# Side-chain swaps in a nanobody against a NIPSNAP family protein

The target is a NIPSNAP family protein from Micrococcales.

Target sequence: MTFELRTYRSTPGRIDSLLARFRDHTDAIFATHGMVSLGYWVSDSDADTLIYVLRHDGDPALNWAAFQADPAWQAAKATSIEGGEIVADIQSIMMSPTDFSRAM

Starting nanobody, numbered sequentially along the chain: QVQLVESGGGLVQAGGSLRLSCAASERTDLIDFMGWFRQAPGKEREFVAAIMRPSGRTDYADSVKGRFTISRDNNKNTISLQMNSLKPEDTAVYYCAAGDFNSILNDEAYYVHWGQGTQVTVSS

Co-folded model of the target and the binder:
């Protein structure tokens, strides 16, 4: 299992749209592609920053490719950006667990 | 289906310049980042440069830093690669590639749309 820390900066003023896409679409679609979310947080110091952690069951690059090709995701993304882009930037860090982590 | 079409390849003398372009069409809402990879005969395909379309954040392979510049035109869904101070070792087929929803710009495994490639040949 591989873990991935993801940091999204929303376009200014669009964090609620970004959160809605995750809540209503993205999280469920992740689960169909071996990508299990462990939590979603908004930064207390920057309300336009969403942070989440994924556990990948399998190869992360293959999981992301399948996710990107999923028609349900493609429709959700297209709808979410009809009023303009909602994500300005994305950063990712791939992570391995230590032996003292709580069960995940 | 996302479509990517490269242009601008050709033959150039060492020390010269070329400008590659890649136009994206059809479902361009599915593209967050675009970039260039290259493959020389008998070698593995390697990362050259990429740009995150919303922020403009870029990444470059060490071998091309200072010589190559990637830029975008979001109104036309086009990226360009300005290649200056070309060397014979830059000879390769250059591929435009694009992906969605990822910030790991230098790993080809995250690119799901690919162009057919354009040949760049740098003679001595």
């Amino acid at each position: 299992m591989t873990f991935e820390l993801r940091t999204y900066r929303s376009t200014p003023g669009r964090i609620d749209s970004l959160l809605a896409r995750f809540r209503d679409h993205t999280d469920a679609i992740f689960a169909t592609h071996g990508m299990v979310s462990l939590g979603y947080w908004v930064s207390d110091s920057d309300a336009d920053t969403l942070i989440y952690v994924l556990r990948h069951d399998g190869d992360p690059a293959l999981n992301w490719a399948a996710f990107q090709a999923d028609p349900a995701w493609q429709a959700a993304k297209a709808t979410s950006i009809e009023g303009g882009e909602i994500v300005a930037d994305i950063q990712s860090i791939m992570m391995s667990p230590t032996d003292f982590s709580r069960a995940m | 289906q996302v479509q990517l079409v490269e242009s601008g390849g050709g033959l150039v003398q060492a020390g010269g310049s070329l400008r590659l372009s890649c136009a994206a069409s059809e479902r361009t809402d599915l593209i967050d980042f675009m970039g260039w990879f290259r493959q020389a005969p008998g070698k593995e395909r390697e990362f050259v440069a990429a740009i995150m379309r919303p922020s403009g954040r870029t990444d470059y392979a060490d071998s091309v830093k200072g010589r190559f510049t990637i830029s975008r035109d979001n109104n036309k869904n086009t990226i360009s690669l300005q290649m200056n101070s070309l060397k014979p070792e830059d000879t390769a087929v250059y591929y435009c590639a694009a992906g969605d929803f990822n910030s790991i710009l230098n790993d080809e495994a995250y690119y799901v749309h690919w162009g057919q490639g354009t040949q760049v040949t740098v003679s001595s």

All structures and binding changes here come from computer prediction, not lab measurement.

## Round 1: D100->K

The nanobody's D100, in CDR3, forms a salt bridge with target K77 and hydrogen bonds with target W73 and Q68. Per the model, D100->K probably lowers affinity sharply, so the starting sequence remains the working design. The variant finds no reliable pose, plausibly because two positive charges now face each other.

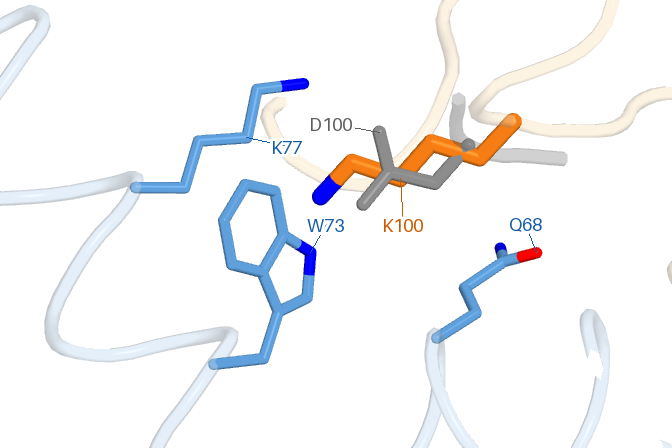
D100->K beside target Q68, W73 and K77, with the old side chain gray, the new one orange and target residues blue. Only one of the repeated predictions is pictured each time, with dashes for its possible hydrogen bonds; the description keeps to bonds found in a majority of the models.

## Round 2: F101->V

F101, also in CDR3, lies against target Y8, W64, F67 and W73, its backbone hydrogen-bonded to target R6. The swap's predicted effect on binding is strongly favorable, and V101 joins the working design. Valine keeps the backbone bond and trades target Y8 for Q68. This aromatic pocket seems to fit a compact hydrophobic group better than another ring.

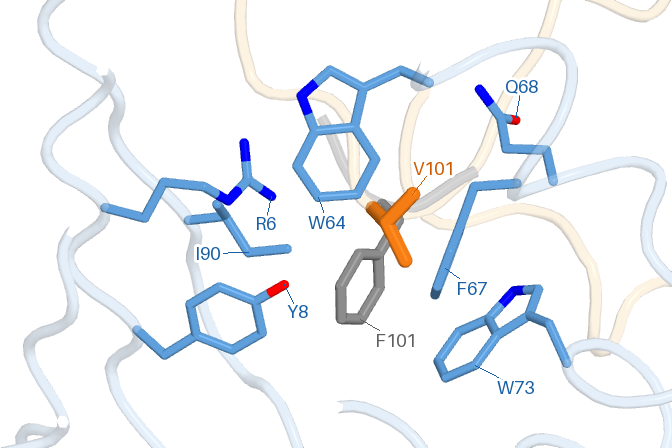
F101->V among target R6, Y8, W64, F67, Q68, W73 and I90.

## Round 3: R27->M

R27, in CDR1, now only grazes target Q74 and A78. Of the working design and this variant, the better predicted binder is the working design. Methionine makes no lasting contact, and nanobody D29 loses its backbone bond to target K77, so the cost may come from a shifted loop.

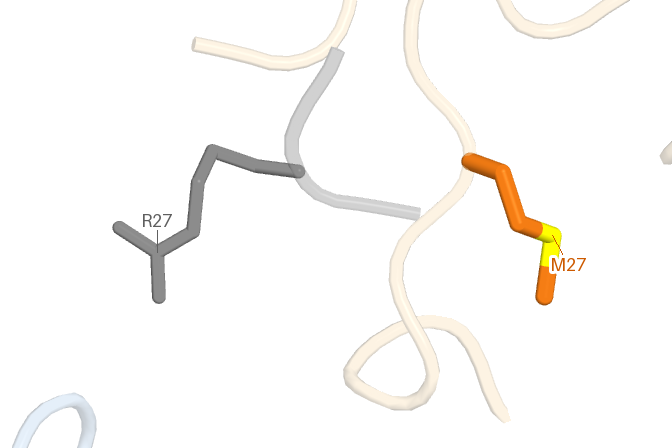
R27->M, with the old binder overlaid on the new pose and no target residue near enough to draw.

## Round 4: D29->F

D29, in CDR1, hydrogen-bonds through its backbone to target K77. Following D29->F, the target is expected to be bound better, and the swap is kept. The bond survives, the ring rests on target K77, A78 and I81, and nanobody R27 hydrogen-bonds to target Q74. The ring likely covers greasy helix surface that aspartate could not use.

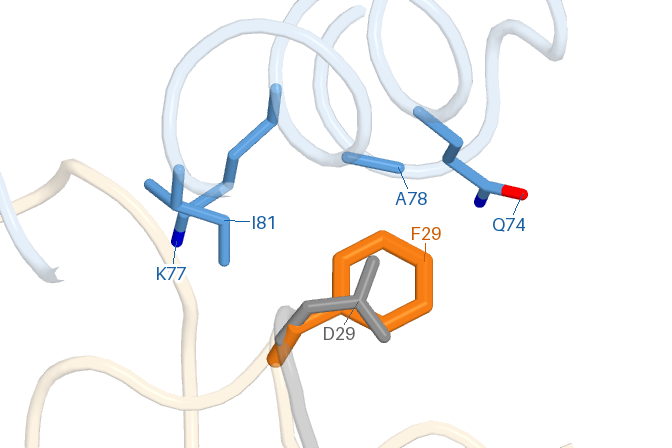
D29->F against target Q74, K77, A78 and I81.

## Round 5: F29->M

F29 has that backbone bond and its seat on target K77, A78 and I81. The model suggests that F29->M greatly weakens binding, so F29 stays. Methionine touches target I81 and E85 instead, and nanobody R27 and L30 both let go of target Q74. A flexible chain may position the loop less well than a flat ring.

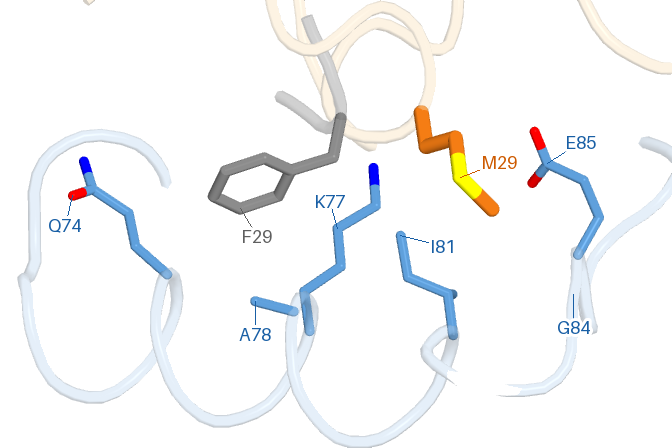
F29->M near target Q74, K77, A78, I81, G84 and E85.

## Round 6: F29->L

Leucine now replaces the same ring on target K77, A78 and I81. The computed effect is strongly unfavorable, and the swap is dropped. L29 touches only target I81, while the backbone bond and the neighbors' hold on target Q74 vanish. Being hydrophobic is apparently not enough here.

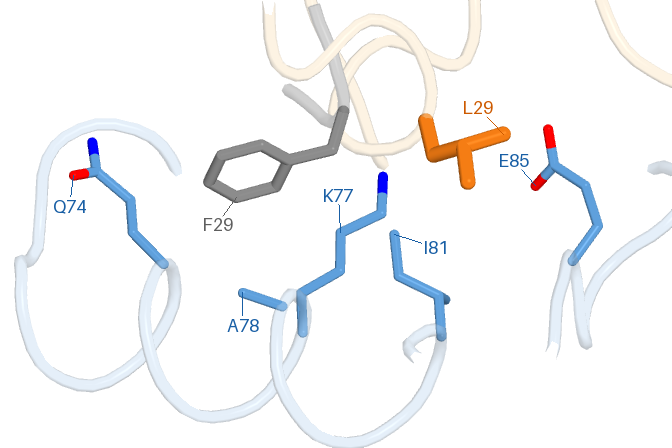
F29->L near target Q74, K77, A78, I81 and E85.

## Round 7: D100->H

D100 still pairs with target K77 and hydrogen-bonds to target W73 and Q68. Between the two, the model prefers the working design to the histidine variant. H100 touches target Q68 and W73 and makes backbone-mediated bonds with target Q68 and K77, but these probably cannot replace the salt bridge.

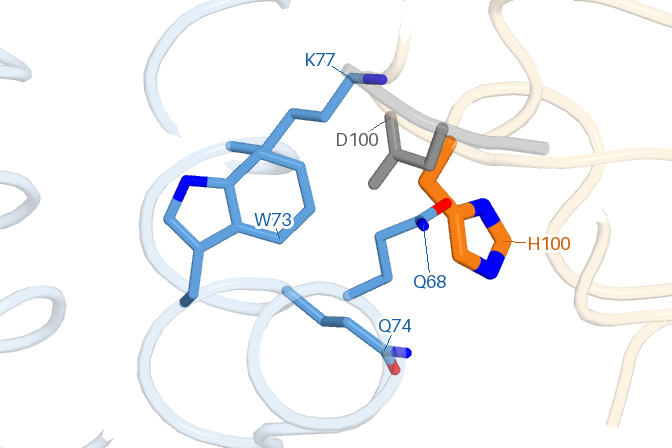
D100->H beside target Q68, W73, Q74 and K77.

## Round 8: F29->Y + V101->Y

F29 covers target K77, A78 and I81, while V101 nestles against target W64, F67 and W73. With both swaps, predicted binding is much worse, and neither is kept. Y29 reproduces the old contacts, whereas Y101 leaves target W64 and F67 and reaches target R21. That points to bulk at 101, though the two effects cannot be separated.

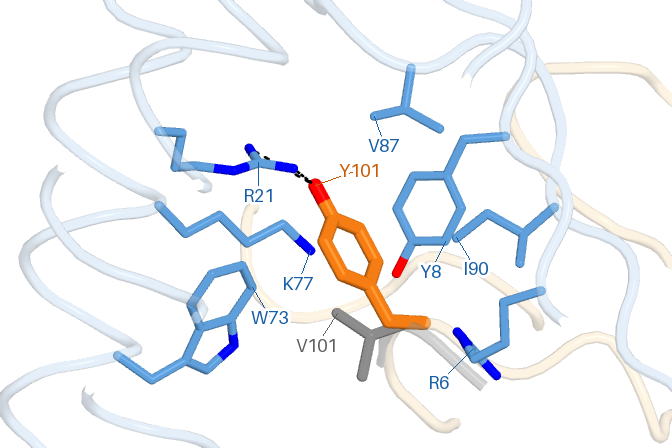
V101->Y among target R6, Y8, R21, W73, K77, V87 and I90.

## Round 9: P54->V + N102->G

P54, in CDR2, touches target A88, and N102, in CDR3, leans on target W64. Per the model, the pair probably boosts affinity, and both enter the working design. V54 adds contact with target E85, and G102 makes backbone bonds with target R6 and Q68. Glycine may let the loop settle closer, but either swap could be responsible.

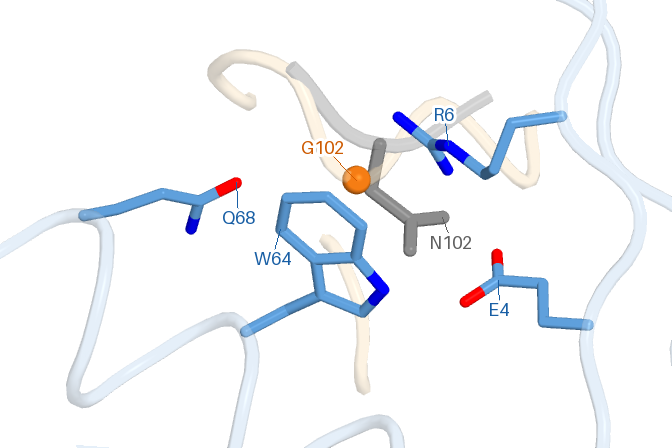
N102->G near target E4, R6, W64 and Q68.

## Round 10: L30->Y + Y110->L

L30, in CDR1, rests on target Q74. Y110, in CDR3, lies against target A61 and W64 and hydrogen-bonds to that alanine's backbone. The predicted effect is strongly unfavorable, so both swaps are discarded. Y30 moves to target K77 and A78, nanobody F29 loses its backbone bond, and L110 retains only target W64. Either loop's disturbance could explain the drop.

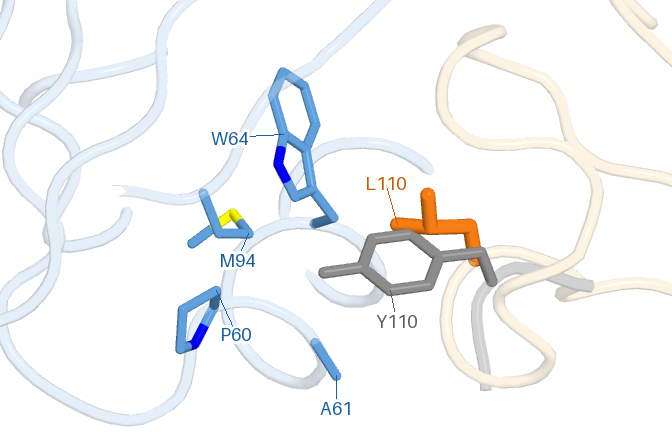
Y110->L near target P60, A61, W64 and M94.

## Round 11: G102->R

G102 uses its backbone to bond with target R6 and Q68. The working design is by far the better predicted binder, so glycine stays. Arginine gains a salt bridge with target E4 and a hydrogen bond with target S92, but loses both backbone bonds and sits near the positive target R6. Crowding and repulsion likely outweigh the gains.

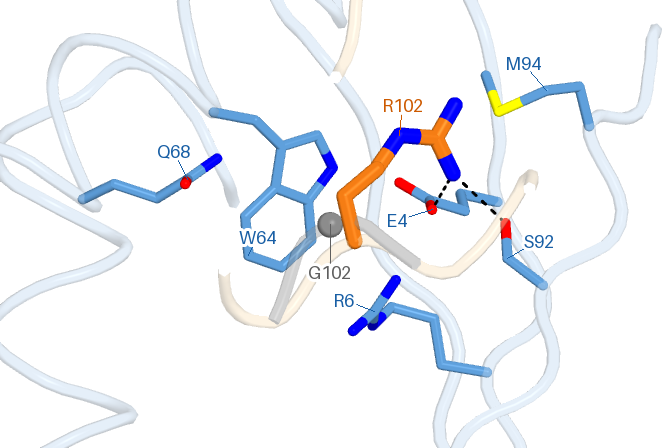
G102->R among target E4, R6, W64, Q68, S92 and M94.

## Round 12: F29->W + R57->Y

F29 now rests on target Q74 and A78. R57, in CDR2, forms a salt bridge with target D89 and bonds to the backbone of target I90. After these swaps, binding is expected to be worse, and neither carries forward. W29 keeps the ring's contacts and adds target I81, but Y57 merely brushes target D89, making the lost arginine the likelier cause.

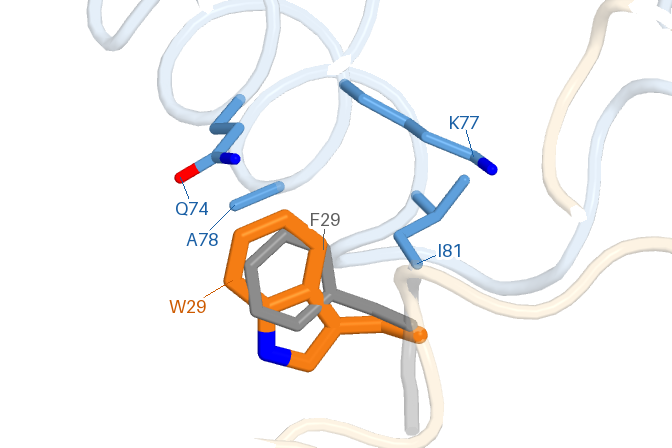
F29->W against target Q74, K77, A78 and I81.

## Round 13: L30->E

L30 sits against target Q74. According to the model, L30->E probably lowers affinity, so leucine stays. Glutamate hardly reaches target Q74 or K77, and the hydrogen bonds from nanobody R27 and D100 to that helix disappear. A nearby lysine evidently does not guarantee a salt bridge.

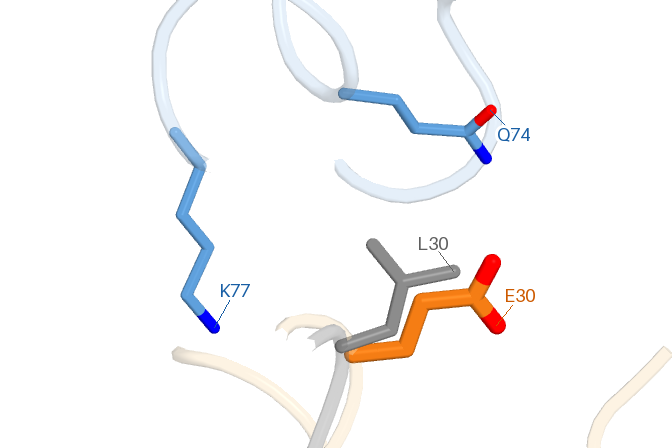
L30->E near target Q74 and K77.

## Round 14: F29->L + S55->D

F29 touches target Q74, K77 and A78. S55, in CDR2, pairs backbone to backbone with target A88 and hydrogen-bonds to target D89. The computed effect is unfavorable, and the pair is dropped. L29 holds the backbone bond this time, while D55 gains a salt bridge with target R9 but sits close to the negative target D89. Leucine alone fared badly earlier, so aspartate's own effect is unclear.

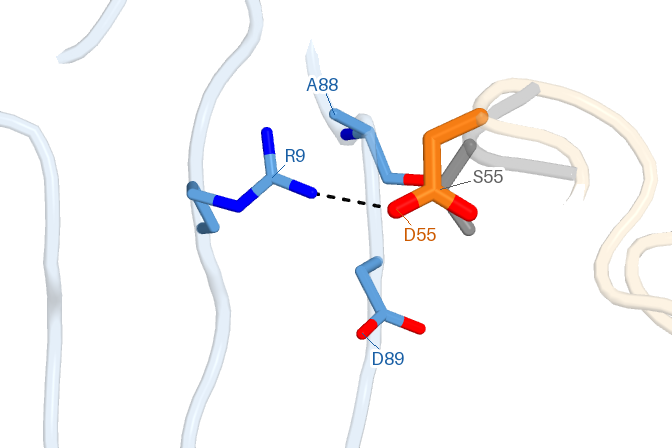
S55->D beside target R9, A88 and D89.

## Round 15: L30->F + D100->G

L30 touches target Q74, while D100 links to target W73 and K77. The working design is predicted to bind better than this variant and stays in place. F30 still touches target Q74, but G100 loses both links. The missing acid is the likelier culprit, consistent with the other swaps at 100.

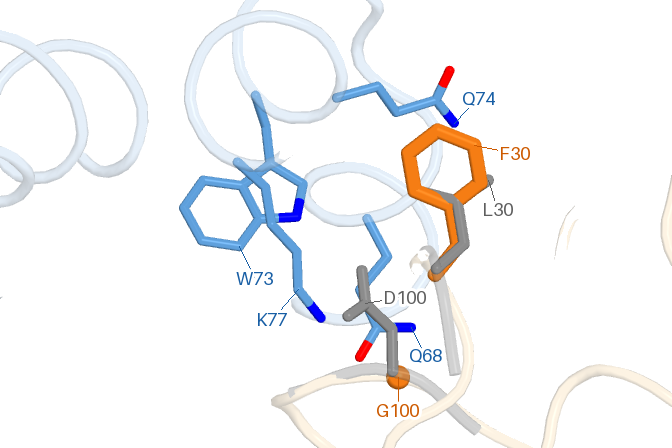
D100->G and L30->F near target Q68, W73, Q74 and K77.

## Round 16: F29->D + V101->F

F29 rests on target Q74 and A78, and V101 against target W64, F67, Q68, W73 and I90. With both starting residues restored, the target is expected to be bound much worse, so the reversal is rejected. D29 keeps only its backbone bond, and F101 packs against target W64 alone. Both losses probably matter, given rounds 2 and 4.

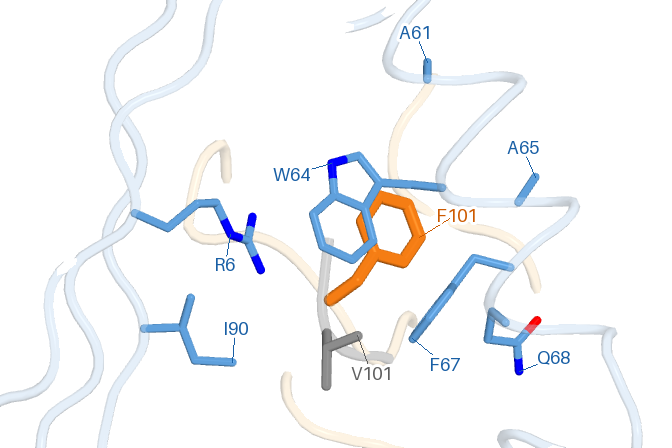
V101->F near target R6, A61, W64, A65, F67, Q68 and I90.

## Round 17: R53->W

R53, in CDR2, forms a salt bridge with target E85. Per the model, R53->W probably weakens binding, so arginine remains. Tryptophan finds no stable partner, and nanobody S55 loses its bond to target D89. This loop position seems to reward charge over bulk.

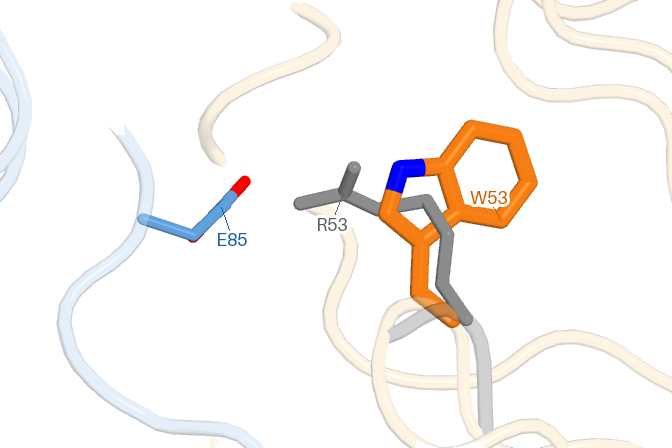
R53->W near target E85.

## Round 18: L30->R + S55->R

L30 touches target Q74, and S55 bonds with target A88 and D89. The predicted effect is strongly unfavorable, and neither swap is kept. R55 makes a salt bridge with target D89, but R30 only skims target Q74 and K77, and CDR3 loosens at target F67 and R6. Positive charges near target K77 and R9 may contribute, though neither arginine was tried alone.

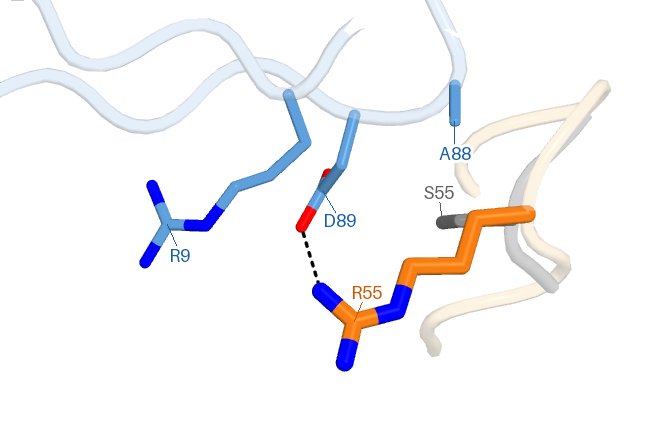
S55->R beside target R9, A88 and D89.

## The final design

The best design comes from round 9 and carries D29->F + P54->V + F101->V + N102->G. It has a confidently modelled interface and is predicted to bind far better than the start.

Final sequence: QVQLVESGGGLVQAGGSLRLSCAASERTFLIDFMGWFRQAPGKEREFVAAIMRVSGRTDYADSVKGRFTISRDNNKNTISLQMNSLKPEDTAVYYCAAGDVGSILNDEAYYVHWGQGTQVTVSS

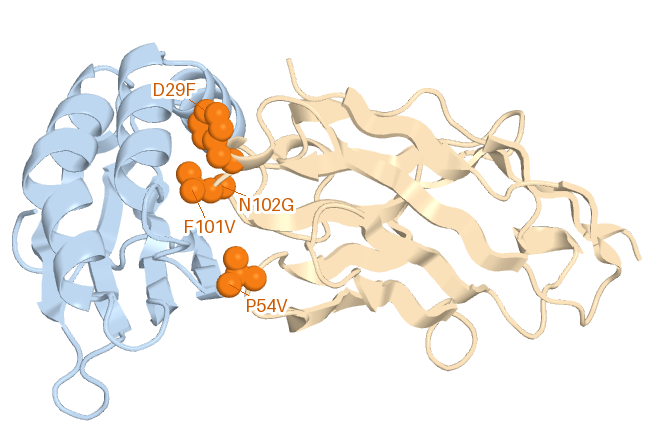
The whole final complex, with the target pale blue, the binder pale orange and side chains that differ from the start as orange spheres.

## What this target wants

In CDR3, the predictions favor a compact hydrophobic residue at 101, in the pocket lined by target W64, F67 and W73, and an acid at 100 facing target K77. Glycine at 102 bonds to target R6 and Q68, and Y110 covers target A61 and W64, though the evidence for both rests partly or wholly on paired swaps.

In CDR1, they favor phenylalanine at 29 on the helix carrying target Q74, K77 and A78, supported by R27 and L30. In CDR2, they favor arginines at 53 and 57 facing target E85 and D89, with V54 and S55 alongside target A88.

They disfavor rings at 101, methionine or leucine at 29, glutamate at 30, arginine at 102 and losing the acid at 100. A new salt bridge is no assurance of better predicted binding, especially when a like charge sits next door or backbone bonds are lost.